Client: What surface does the binder cover on this Murdochiella Asp23/Gls24 family envelope stress response protein?

The target, possibly a single domain, is: MKEFEGGRCLVSNRVIDQMLALRAAEVDGVLAVAGFDAESGTLRRGYERYIVTETENGELATELSIMVNKDRIIVQVVRDVQEAVCQEVEAVLGLACRRVNVHVL

The starting nanobody is: QVQLQESGGGLVQPGGSLRLSCAASGSISSIFAMGWYRQTPGNQRELVATIIRGRRTKYADSLKGRFTISRENAENTVYLQMNSLKPEDTAIYYCKYMLFTGSKLLEGYWGQGTQVTVSS

Consultant: The site of interest spans a helix face, the strands beside it and connecting loops, though the starting nanobody has no reliable placement. All structures and outcomes here are computed, with no binder made or measured. Numbering is sequential along each chain, not by an antibody scheme.

Client: Would F100I with K104R, both in CDR3, make the binder better?

Consultant: Probably not; it looks worse. An aromatic ring goes and a positive charge stays, but neither design docks convincingly, so contacts cannot explain it.

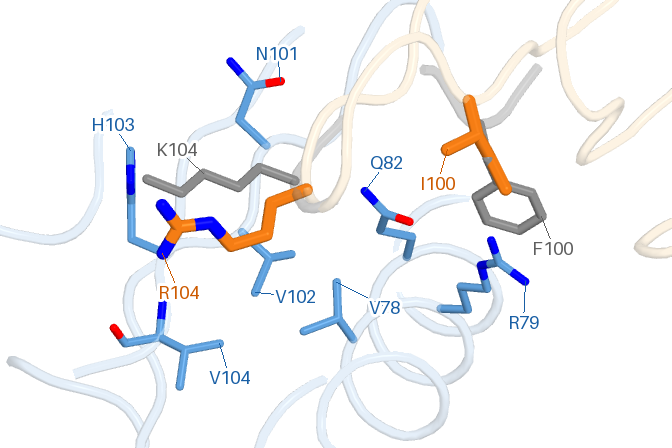
K104R and F100I near target R79, Q82 and N101, with old side chains gray, new ones orange and target residues blue. Each close-up shows one of several predicted models, with close polar atoms joined by dashes; the text goes by what most predictions agree on, which may be fewer bonds.

Client: Would R56I in CDR2 with L105F in CDR3 change binding?

Consultant: Yes, it is predicted to weaken. Both add hydrophobic character, with no dependable interface to interpret.

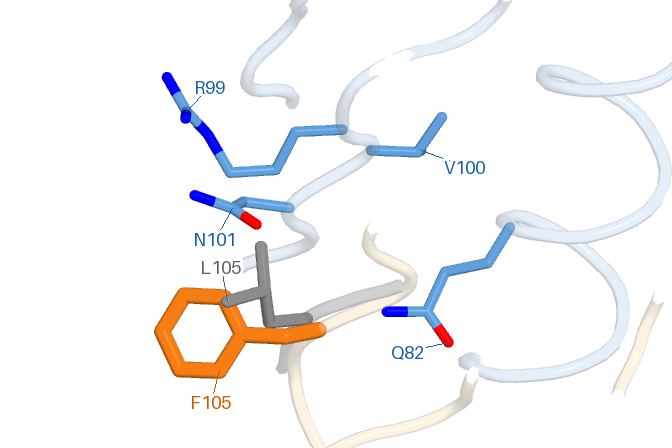
L105F near target Q82, R99 and N101.

Client: Characterise the outcome of R53L in CDR2 with L106I in CDR3.

Consultant: Impaired predicted binding. A charge goes and a branch point shifts; placement remains uncertain.

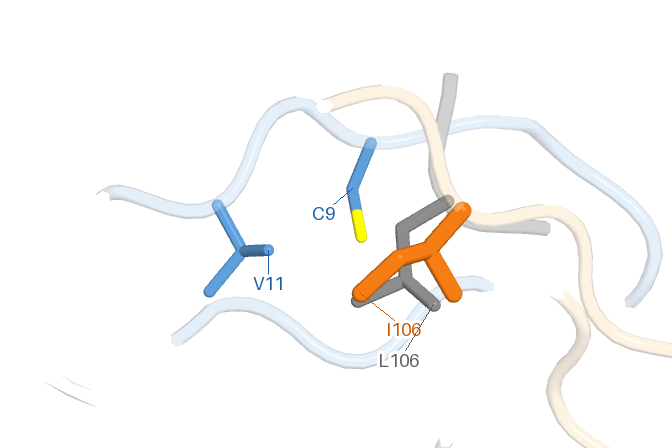
L106I near target C9 and V11, with the old binder overlaid on the new pose.

Client: Would G108D in CDR3 help?

Consultant: Probably not; it looks worse. Aspartate adds charge and restricts the backbone, but the model cannot show whether either matters.

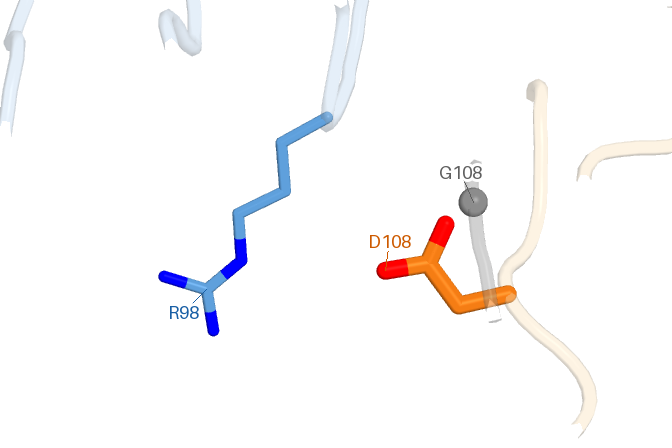
G108D near target R98.

Client: Would F32I in CDR1 with I52V in CDR2 alter binding?

Consultant: Yes, the prediction is weaker. Both side chains shrink, and the pose stays unresolved.

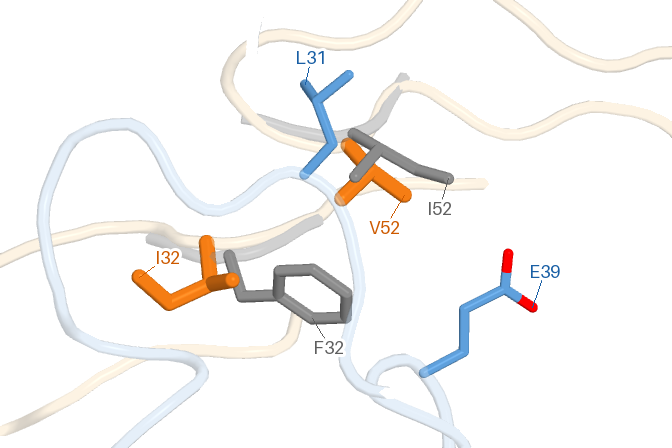
F32I and I52V near target L31 and E39, with the old binder overlaid on the new pose.

Client: Characterise K104G with E107M in CDR3.

Consultant: Greatly improved predicted binding, and both carry forward into the running best. A credible pose appears: G104 makes a backbone hydrogen bond to target Q82, and M107 lies against target R99. Glycine may let the loop approach closely, while methionine suits arginine's aliphatic stem. Neither substitution is isolated.

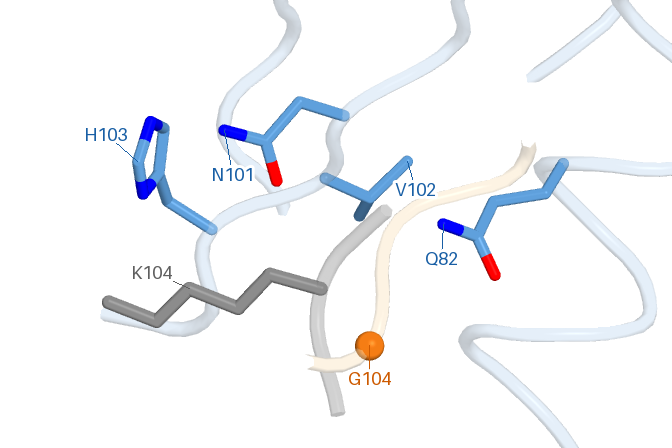
K104G near target Q82, N101 and H103.

Client: Would F32L, R53I and G104H improve on that?

Consultant: Probably not; it looks far worse, with no trustworthy pose. Previously F32 covered target E83, C86 and Q87, R53 formed a salt bridge with E83, and G104 bonded to Q82. Lost coverage, lost charge or crowding by histidine could each contribute.

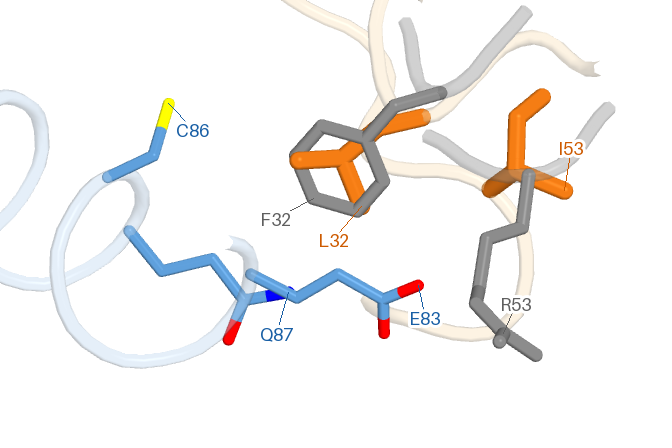
F32L and R53I near target E83, C86 and Q87.

Client: Would R53S, L105F and L106D bind differently from the running best?

Consultant: Yes, far more weakly in the model, which no longer places the binder reliably. Besides R53's salt bridge, the running best has L105 against target N101, and L106 against target Q82 and C86, its backbone paired with V100. Aspartate plausibly fits that sheltered spot poorly.

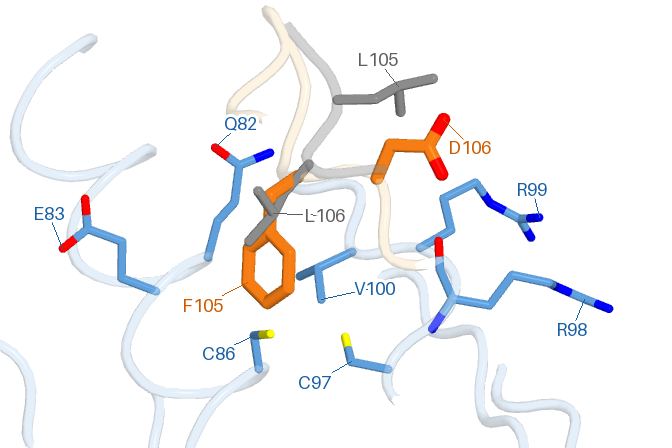
L105F and L106D near target Q82, C86 and V100, overlaid on the earlier pose.

Client: Characterise R53I, L105P and M107E.

Consultant: Essentially unchanged predicted binding, so the running best stays. I53 loses the E83 salt bridge, P105 touches target R99 as well as N101, and E107 still rests on R99. Binder G102 gains a backbone hydrogen bond to target R79, while binder Y37 loses its bond to target E90. Gains may offset losses, and methionine at 107 appears dispensable here.

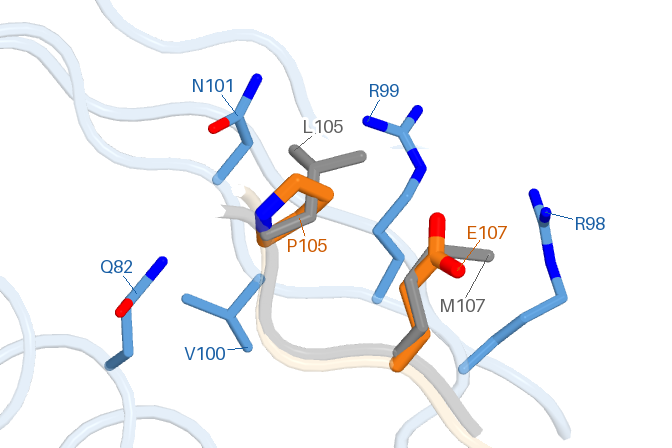
L105P and M107E near target R99 and N101.

Client: Would R53G alone be better?

Consultant: Probably not; it looks worse. The E83 salt bridge disappears and glycine makes no lasting contact. That suggests arginine helps, although the previous mutant managed without it.

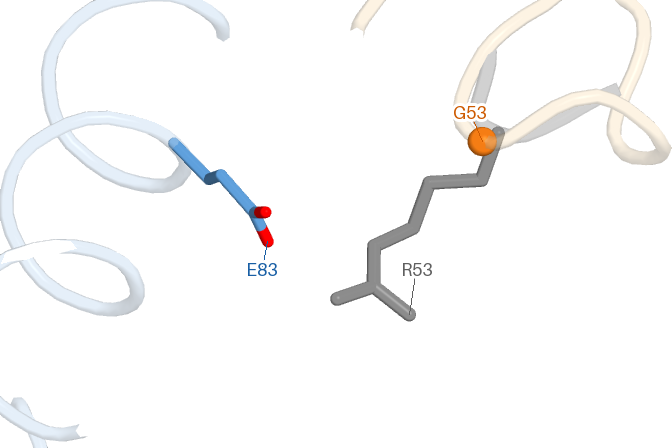
R53G near target E83.

Client: Would S30P in CDR1 affect binding?

Consultant: Yes, it is predicted to be far weaker, without a settled pose. S30 only grazes target R79, so contacts hardly explain this; proline may distort the loop.

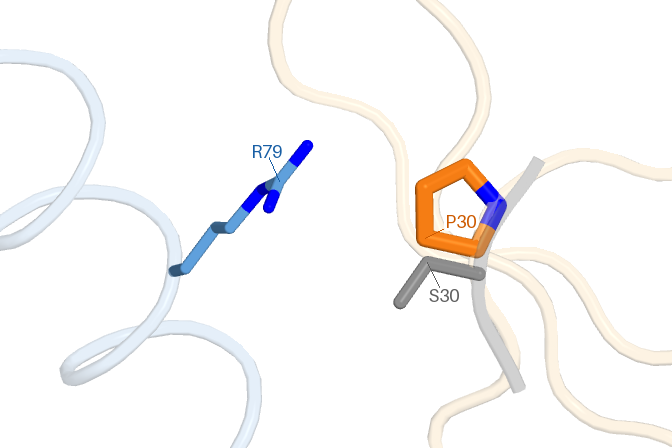
S30P near target R79.

Client: Characterise F100Y, G104S and L106R.

Consultant: Severely impaired predicted binding, with placement in doubt. F100 lay across target R79, Q82 and E83, G104 bonded to Q82, and L106 nestled against Q82 and C86. Arginine may be too long and charged for leucine's place, but the three effects are inseparable.

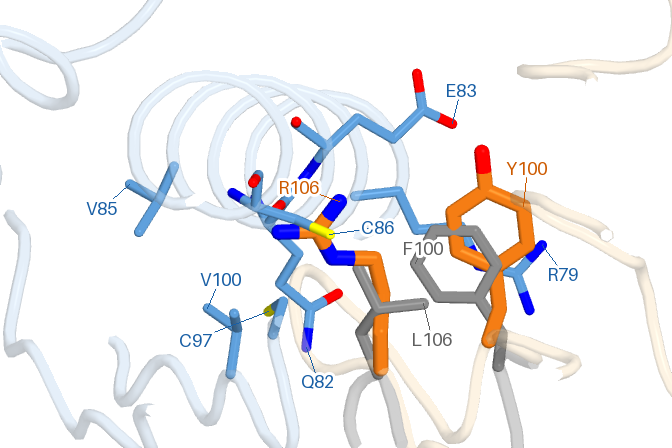
L106R and F100Y near target R79, Q82, E83 and C86, overlaid on the earlier pose.

Client: Would I52T and K58R in CDR2, with F100Y, make it better?

Consultant: Probably, yes, and all three enter the running best. T52 only brushes target Q87, where isoleucine sat firmly. K58 scarcely reached target A91; R58 rests on it and hydrogen bonds to E90's backbone. Y100 keeps R79 and hydrogen bonds to E83, an acid suited to its hydroxyl.

Elsewhere, binder K96 meets target A96, L105 meets R99, and L106's backbone bonds to Q82, while Y37 loses its E90 bond. The credit is shared, but tyrosine at 100 can evidently fit.

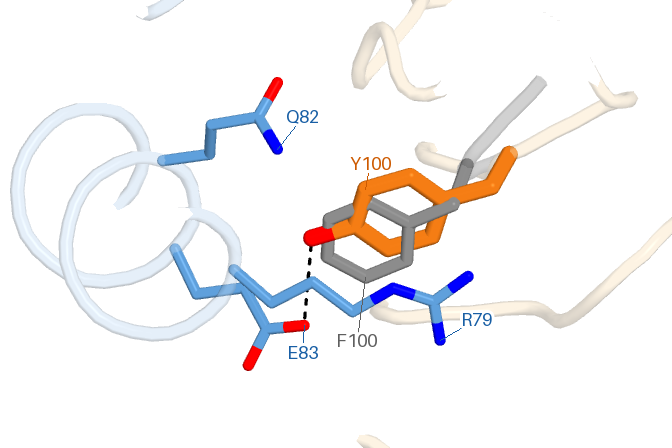
F100Y near target R79, Q82 and E83.

Client: Would Y100P with L105T change binding?

Consultant: Yes, it is expected to weaken greatly, and the pose becomes unreliable. Proline lacks the ring face that met target R79 and the hydroxyl that bonded E83. Threonine offers R99 and N101 less hydrophobic surface than leucine did. Either could matter.

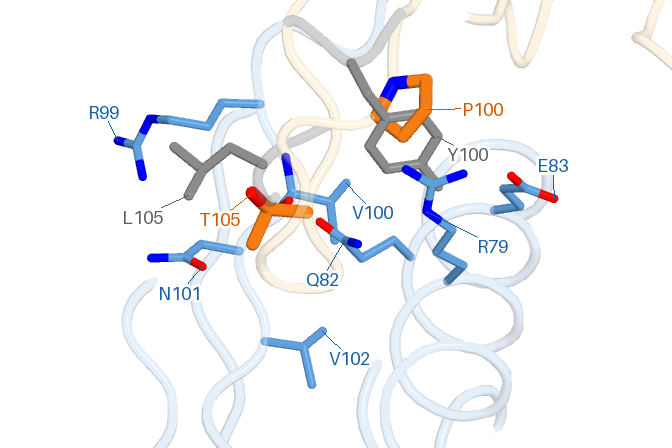
L105T and Y100P near target R79, E83, R99 and N101, overlaid on the earlier pose.

Client: Characterise Y100F with L106Q.

Consultant: Severely impaired predicted binding, with no convincing docking. The hydroxyl for target E83 goes, and a polar amide replaces the leucine lying against Q82, E83 and C86. Phenylalanine was compatible with docking earlier, which casts suspicion on glutamine without proving it responsible.

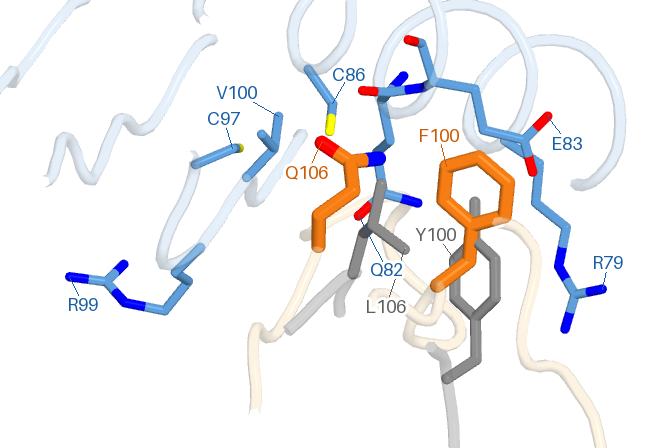
L106Q and Y100F near target Q82, E83 and C86, overlaid on the earlier pose.

Client: Would R53G with Y100N be an improvement?

Consultant: Probably not; it looks far worse and has no dependable pose. Both original side chains bonded to target E83, so replacing them together may leave that acid without partners. Asparagine also lacks a ring to cover R79.

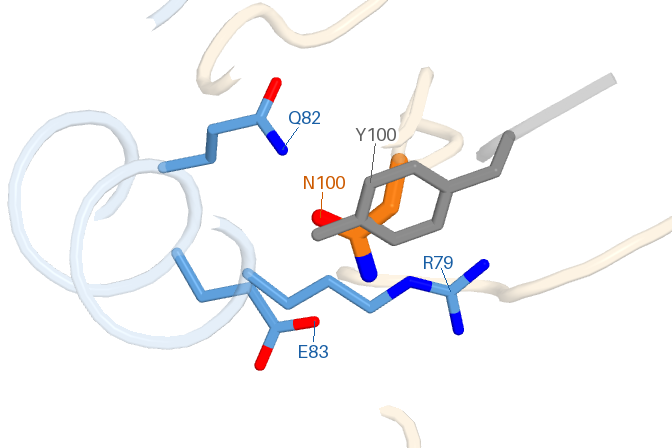
Y100N near target R79, Q82 and E83, overlaid on the earlier pose.

Client: Would L105I bind any differently?

Consultant: Yes, more strongly by prediction, and it becomes the running best. Isoleucine touches target R99 and N101 just as leucine did, and binder L106 loses its backbone bond to Q82, so contacts do not explain the gain. Beta-branching may favor an extended backbone beside the target strand.

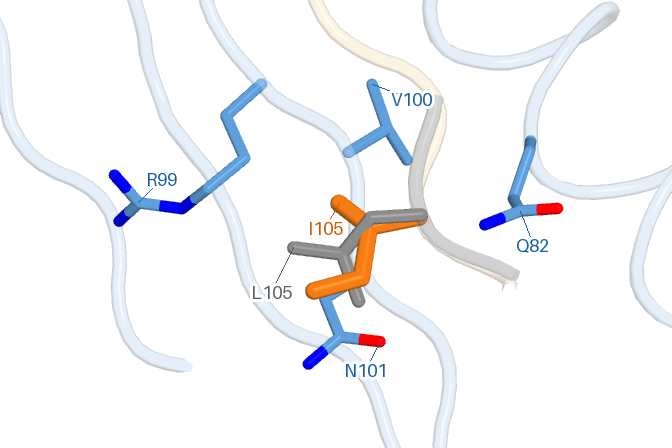
L105I near target R99, V100 and N101.

Client: Characterise S30L with Y100F.

Consultant: Severely impaired predicted binding, with the binder's position uncertain. Leucine adds bulk where serine skimmed target R79, and phenylalanine cannot hydrogen bond to E83. Either may be responsible.

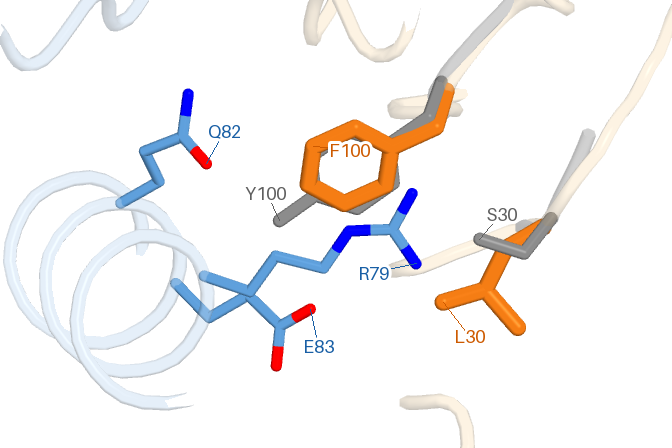
Y100F and S30L near target R79, Q82 and E83, overlaid on the earlier pose.

Client: Which design is best overall?

Consultant: The one carrying I52T, K58R, F100Y, K104G, L105I and E107M. It has a confidently modelled interface and is predicted to bind far better than the start.

Its sequence is: QVQLQESGGGLVQPGGSLRLSCAASGSISSIFAMGWYRQTPGNQRELVATITRGRRTRYADSLKGRFTISRENAENTVYLQMNSLKPEDTAIYYCKYMLYTGSGILMGYWGQGTQVTVSS

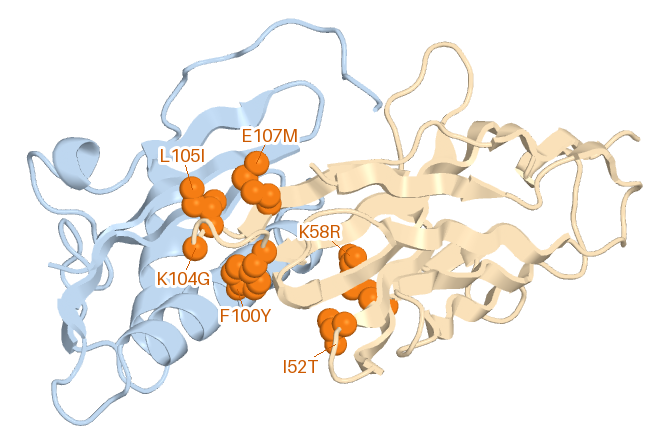
The final complex, target pale blue and binder pale orange, with side chains differing from the start as orange spheres.

Client: So what does this target want from a binder?

Consultant: The predictions favor a CDR3 running alongside the target strand, with binder L106 and G108 pairing their backbones with target V100 and R98. They favor glycine at 104 by Q82, isoleucine at 105 over R99 and N101, and leucine at 106 against the helix. Position 107, on R99, seems more tolerant.

On the helix, they favor binder R53 and Y100 as partners for target E83, with hydrophobic F32 and M98 around C86 and R58 on A91. Binder K96 forms a salt bridge with target E90, framework Y37 and W110 cover A96, and W110 bonds to E59, though these binder residues and M98 are never varied.

They disfavor proline at 30, glycine at 53 and aspartate at 108. On weaker evidence from combined substitutions, they also discourage polar or charged residues at 106, anything larger than glycine at 104, and losing the aromatic ring at 100.